# Fitting a minibinder to a DUF5082 domain-containing protein

This site on a DUF5082 domain-containing protein mixes hydrophobic side chains with charged ones, along helices and an adjoining loop. A helical minibinder has to cover the greasy surface without leaving polar groups buried and unpartnered. All structures and outcomes here are computational predictions, not measurements.

Target sequence: MGRAEIQAEINEINQSISSLTTEIDKFVEIKKSLTSFPTTISYVLVSDENIKSGYNLAGKKYSEQTTSEQELLKNLKRDFNTKIDNVSEKVSKKIQELEEEKSDLAIRKFLLGIDLLATKE

Starting binder: QFKKDARKLLKLLRERAKETGSVDPIPILKQLRDRYKGLLKILEKAGDYDEDLQEAEEEVKEAIEEFEEILN

Modelled complex:
Amino acid sequence: MGRAEIQAEINEINQSISSLTTEIDKFVEIKKSLTSFPTTISYVLVSDENIKSGYNLAGKKYSEQTTSEQELLKNLKRDFNTKIDNVSEKVSKKIQELEEEKSDLAIRKFLLGIDLLATKE
Amino acid sequence: QFKKDARKLLKLLRERAKETGSVDPIPILKQLRDRYKGLLKILEKAGDYDEDLQEAEEEVKEAIEEFEEILN
């Protein structure tokens, strides 16, 4: 491989590294959005205190119904949090794959740089 | 399981509303739906760059549709 061909490949690698860097930055920002996403859900039955004191829902039936509602809400919150965790893991894997590809290209570019120094024609 | 839990929660909240006249189940389910809509926006950005996330995007879209069906 001559000097012109070595330099052309180095130039192509530089373009690929630049494109990978941009793509990595976009996924890093997506990861930040996922990790900062609010996971709490405010849940207040309308005036729980008023319901208990003002209506015939006090006691065991009200307690059992409230417990069921809280458990179902907890399950829906868990489902949402699981979806966030799954997506976040996939994004992290993508970032890792791109970083590895970028690292491989950087190594190839270094070796081509050595070849360029050793090549006369 | 998600759809079953959401429907059961709405049913229980509506039964409480009938007995008390003061419970409104809609804000709770709207808050959950809005959280899924926020996640969908993030996934749409990611999907522009990676097809592997399209399955997660579709799952979130389905959850939003189920909330809309329950709320309407």

Substitutions are always in the binder. Each variant is built on and compared with the working design, the best so far.

## Variant 1

What do L to F at position 32, L to I at position 43 and K to E at position 45 do to the interaction? The original residues, all in helix 2, touch target L76, V87 and I30, respectively.

Result: The predicted interaction tightens, and all three are kept. F32 reaches target I41, L73, L76 and K77, I43 stays on V87, and E45 makes a backbone hydrogen bond to target K26. The ring plausibly fills a hydrophobic hollow, though its contribution is not isolated.

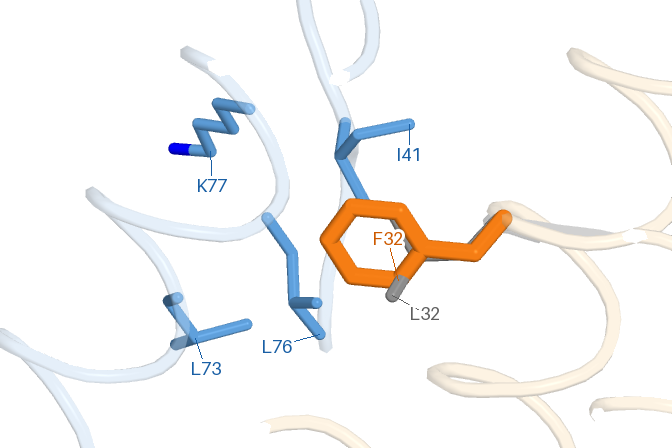
L to F at position 32 (old side chain gray, new orange), with target I41, L73, L76 and K77 in blue. Here and below, any dashes link polar atoms that lie close in one sampled model; the text follows the consensus of the predictions, so the two can differ.

## Variant 2

Do F to Y at position 2, L to K at position 13 and G to V at position 38 strengthen binding? F2 touches target L76 and D79, L13 meets target E69, and G38 grazes target F37.

Result: No, predicted binding stays about the same, and none is kept. K13 forms a salt bridge with target E69 and V38 covers target F37, but losses, including binder Y36's hydrogen bond to target D79, may offset this.

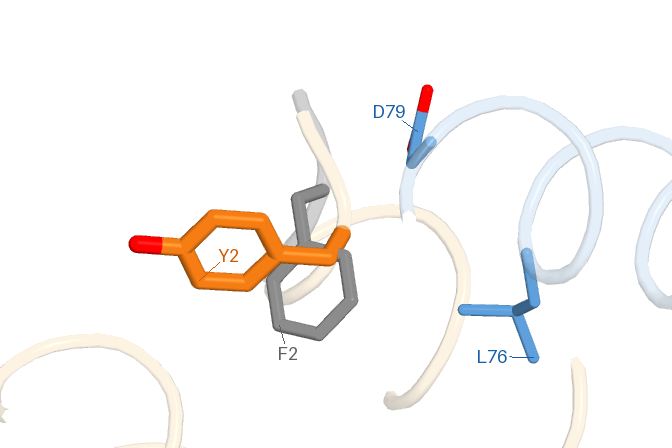
F to Y at position 2, with target L76 and D79.

## Variant 3

Suppose I to V at position 28, R to K at position 35 and D to S at position 52 were present. Would binding be poorer? I28 touches target Y43; R35, target F37, T40, I41 and F80; and D52, target K90.

Result: No, it is modelled as about equal, so the working design stands. K35 hydrogen-bonds to the target backbone at P38 and T40, perhaps balancing contact surrendered by the smaller V28 and S52.

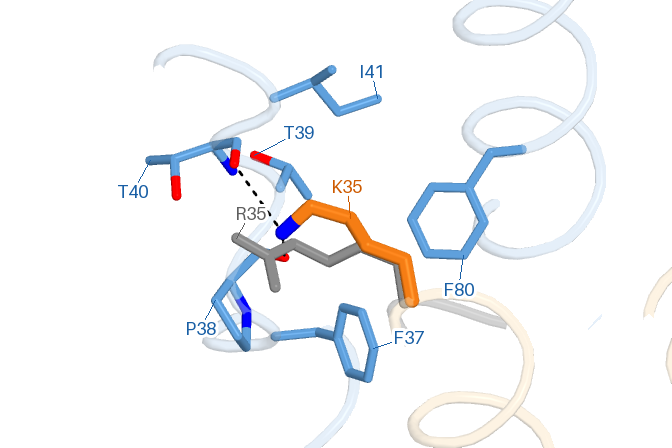
R to K at position 35, with target F37 through I41 and F80.

## Variant 4

How do L to Q at position 9, Q to W at position 31 and R to Y at position 35 affect the interaction? L9 lies against target E69, L72 and L73, while Q31 and R35 hydrogen-bond to the target loop's backbone.

Result: The predicted interaction loosens greatly, and all are dropped. No reliable pose emerges, so lost hydrophobic contact and a crowded loop are only possible explanations.

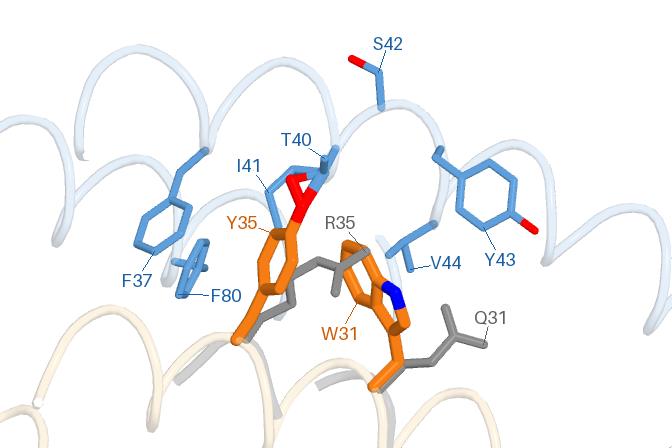
R to Y at position 35 and Q to W at position 31, with target F37, T40 through V44 and F80.

## Variant 5

Does F to M at position 2 strengthen binding? This helix 1 phenylalanine rests on target L76 and D79.

Result: Yes, predicted binding strengthens, and M2 is kept. It retains contact with target D79, while binder R35 loses its hydrogen bond to target T40. These contacts do not explain the gain.

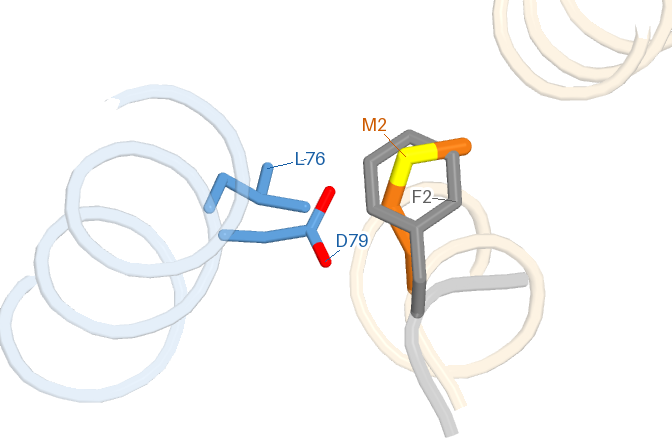
F to M at position 2, with target L76 and D79.

## Variant 6

Would L to H at position 9, L to E at position 12 and R to M at position 16 make a poorer binder? The leucines together cover target S68, E69, L72 and L73, and R16 forms a salt bridge with E69.

Result: Yes, a much poorer one in the prediction, and it is discarded. The pose shifts: H9 only grazes the target, E12 loses steady contact, and M16 meets target Q65. Removing a positive charge and adding a negative one near target E69 probably contributes.

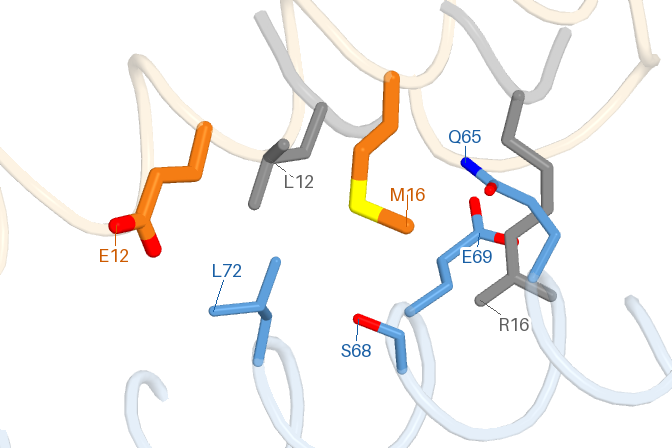
R to M at position 16 and L to E at position 12, with the old binder overlaid on the new pose beside target Q65, S68, E69 and L72.

## Variant 7

What happens with E to I at position 19, R to K at position 35 and L to I at position 71? E19 brushes target Q65, R35 contacts target F37, I41 and F80, and L71 has no steady partner.

Result: The modelled interaction tightens, and all three are kept. I19 settles on target G54 and Y55. K35 adds target T39 and hydrogen bonds to the P38 and T40 backbone, while binder I71 remains unengaged. Since K35 came with no net gain in variant 3, hydrophobic I19 is the likelier contributor.

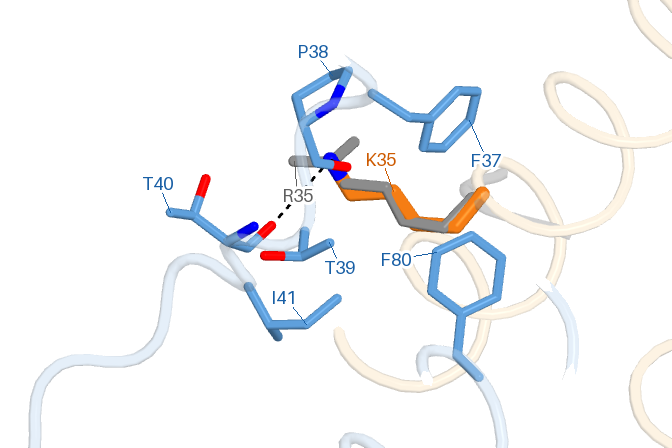
R to K at position 35, with target F37 through I41 and F80.

## Variant 8

Does Q to M at position 31 strengthen binding? Q31 touches target I41 and S42, hydrogen-bonding to the latter's backbone.

Result: No, predicted binding weakens, so Q31 stays. M31 retains only target I41. Methionine cannot replace the amide's hydrogen bond, which likely helps hold the loop.

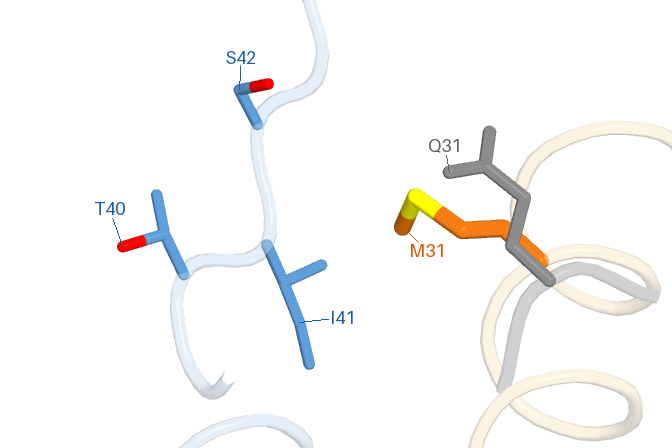
Q to M at position 31, with target T40, I41 and S42.

## Variant 9

Suppose E to R at position 44, D to S at position 52 and A to Y at position 63 were present. Would binding suffer? Of the original residues, only D52 has a steady partner, target K90.

Result: Yes, computed binding is poorer, and none is kept. R44 remains unengaged, while S52 and Y63 merely skim target K90 and K83. Losing an acid near lysine may matter, but variant 3 tolerates S52, leaving the cause unclear.

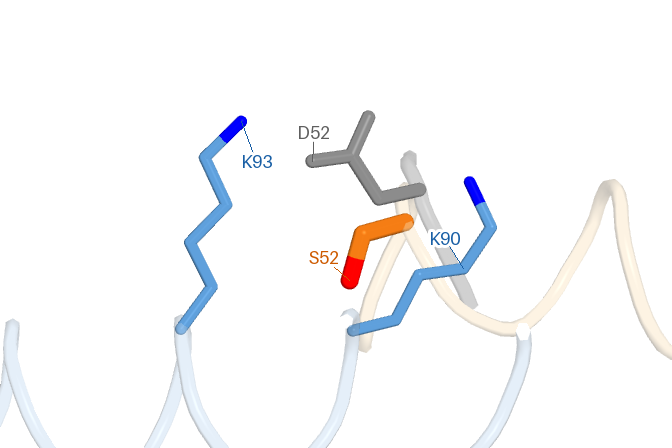
D to S at position 52, with target K90 and K93.

## Variant 10

What do L to G at position 9, A to N at position 46 and E to D at position 59 do? L9 covers target E69, L72 and L73, A46 makes a backbone hydrogen bond to target K26, and E59 grazes target K83.

Result: They greatly loosen the predicted interaction and are dropped. N46 meets target I30, but G9 scarcely reaches target L72, and neighboring binder residues lose contacts. Glycine probably both empties a hydrophobic patch and destabilizes helix 1.

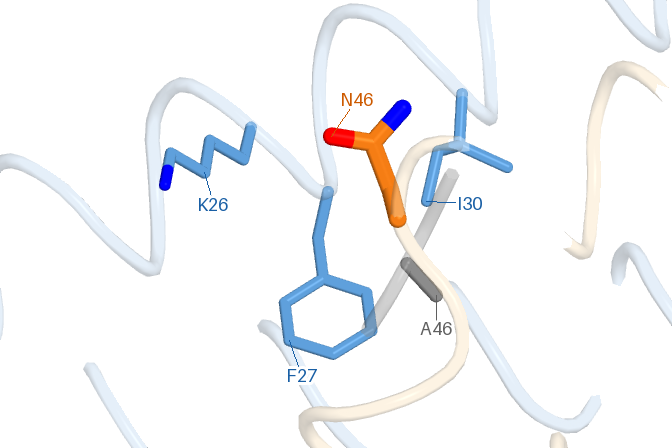
A to N at position 46, with target K26, F27 and I30.

## Variant 11

Does D to L at position 5 strengthen binding? D5 touches target L72 and sits near the like charge of target D79.

Result: No, modelled binding weakens, so D5 stays. L5 meets target L76, but binder A6, R16 and I19 each lose contact. Disturbed packing along helix 1 may outweigh the relief from repulsion.

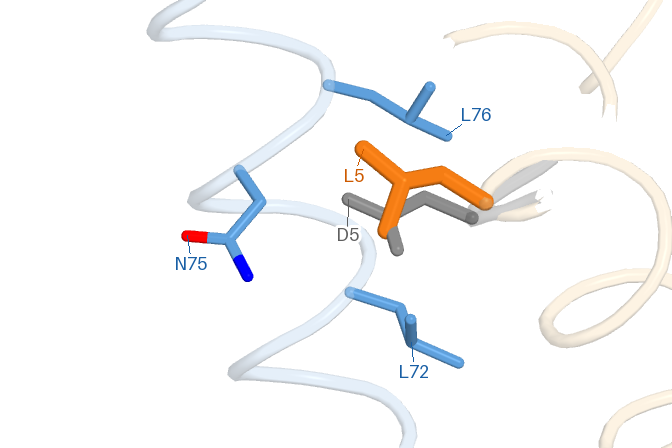
D to L at position 5, with target L72, N75 and L76.

## Variant 12

Would M to F at position 2, I to E at position 19 and F to L at position 32 make a poorer binder? M2 brushes target L76 and D79, I19 covers target G54 and Y55, and F32 contacts target I41, L73, L76 and K77.

Result: Yes, predicted binding is far poorer, and these reversions are discarded. F2 regains its contacts, but E19 and L32 hardly reach the target, supporting the inferred value of I19 and F32.

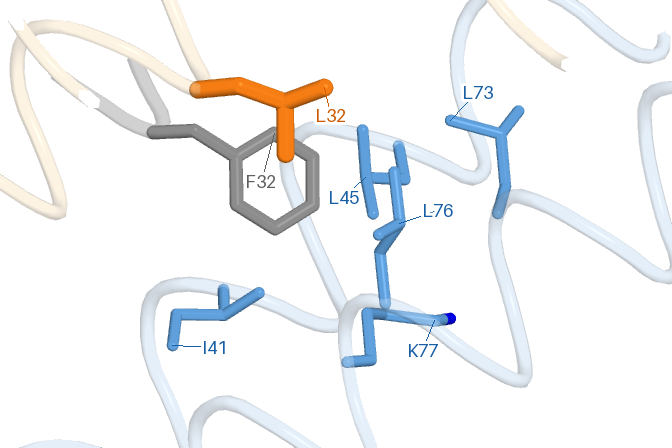
F to L at position 32, with target I41, L45, L73, L76 and K77.

## Variant 13

What does Y to M at position 36 do to the interaction? Y36, in helix 2, lies against target F80 and K83 and hydrogen-bonds to the F80 backbone.

Result: The computed interaction loosens sharply, so Y36 stays. M36 touches only target F80, without the hydrogen bond. Tyrosine likely fits because it offers both a broad ring and a hydroxyl.

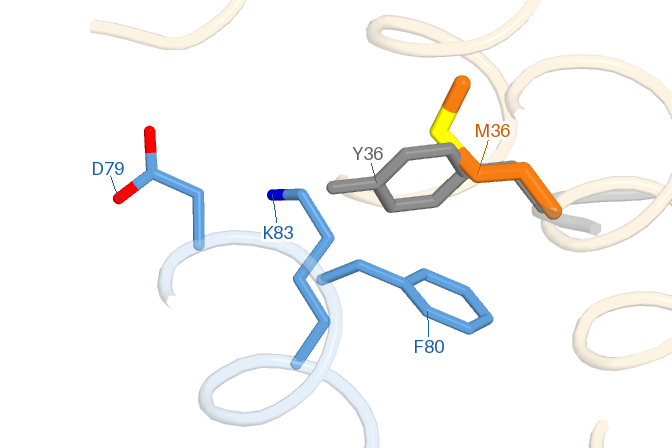
Y to M at position 36, with target D79, F80 and K83.

## Variant 14

Do F to W at position 32, K to W at position 35 and I to T at position 42 strengthen binding? F32 contacts target I41, L73, L76 and K77, K35 hydrogen-bonds to the target loop, and I42 touches target S33, L34 and F37.

Result: No, predicted binding weakens, and none is kept. W32 loses target L73, W35 covers the loop without hydrogen bonds, and T42 retains only target L34. Extra bulk apparently cannot repay these losses.

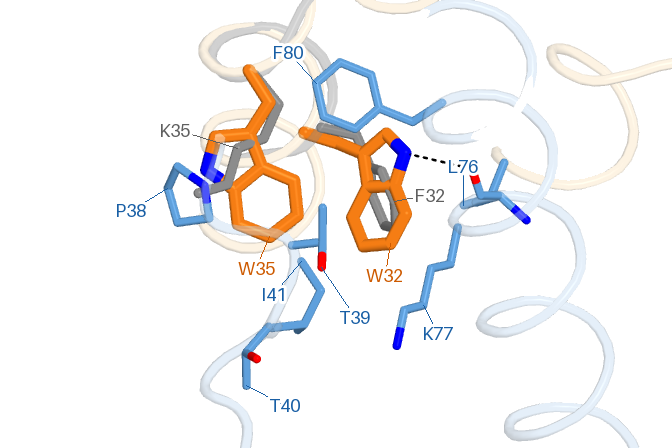
K to W at position 35 and F to W at position 32, with target P38 through I41, L76, K77 and F80.

## Variant 15

Suppose D to I at position 5, I to Q at position 19 and A to Y at position 46 were present. Would binding be poorer? D5 contacts target L72; I19, target G54 and Y55; and A46, target K26.

Result: Yes, far poorer in the model, so the working design stands. I5 adds target N75 and L76, and Y46 meets target I30, but Q19 only brushes target Q65. Losing hydrophobic contact at position 19 is again a plausible cost.

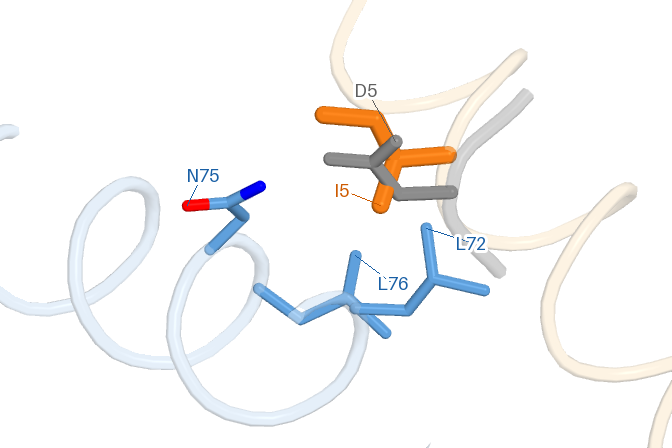
D to I at position 5, with target L72, N75 and L76.

## Variant 16

How do L to M at position 12, L to W at position 39 and I to L at position 43 affect the interaction? L12 touches target S68 and E69; L39, target F80, K83 and I84; and I43, target V87.

Result: The predicted interaction loosens greatly, and all are dropped. M12 and W39 reach additional residues, but W39 leaves target F80, L43 nearly loses target V87, and helix 1 sheds other contacts. Tryptophan may be too bulky for the surfaces to settle together.

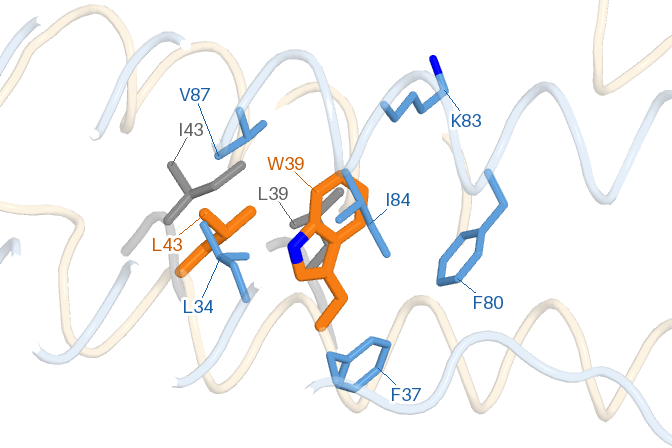
L to W at position 39 and I to L at position 43, with target L34, F37, F80, K83, I84 and V87.

## What this target wants

The best design is variant 7, which includes the substitutions of variants 1 and 5 and is predicted to bind far better than the start.

Final binder: QMKKDARKLLKLLRERAKITGSVDPIPILKQFRDKYKGLLKIIEEAGDYDEDLQEAEEEVKEAIEEFEEIIN

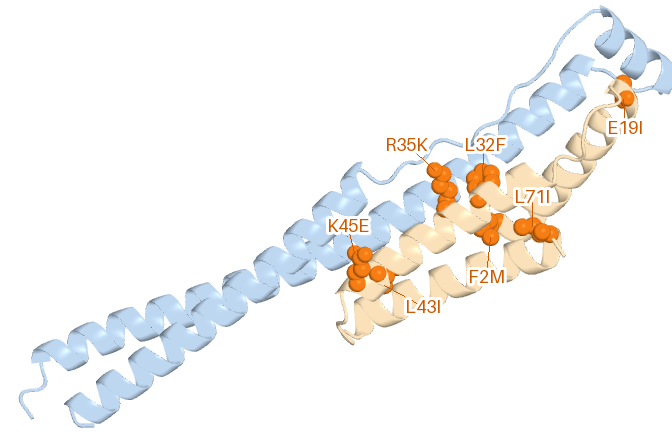
The final complex, with the target pale blue, the binder pale orange and side chains that differ from the start as orange spheres.

In helix 1, the predictions favor leucine at position 9 against target L72 and L73, arginine at 16 paired with target E69, and isoleucine at 19 on target G54 and Y55. In helix 2, they favor phenylalanine at 32 between target I41 and L76, and medium-sized aliphatic residues at 39, 42 and 43. These preferences are inferred from grouped substitutions, as is lysine at 35 against the target loop.

Single substitutions support methionine at 2, aspartate at 5, and glutamine at 31 and tyrosine at 36, the last two hydrogen-bonding to the target backbone. The predictions discourage trading those hydrogen bonds for plain hydrophobic contact, making positions 9 or 19 polar, or loading helix 2 with tryptophan.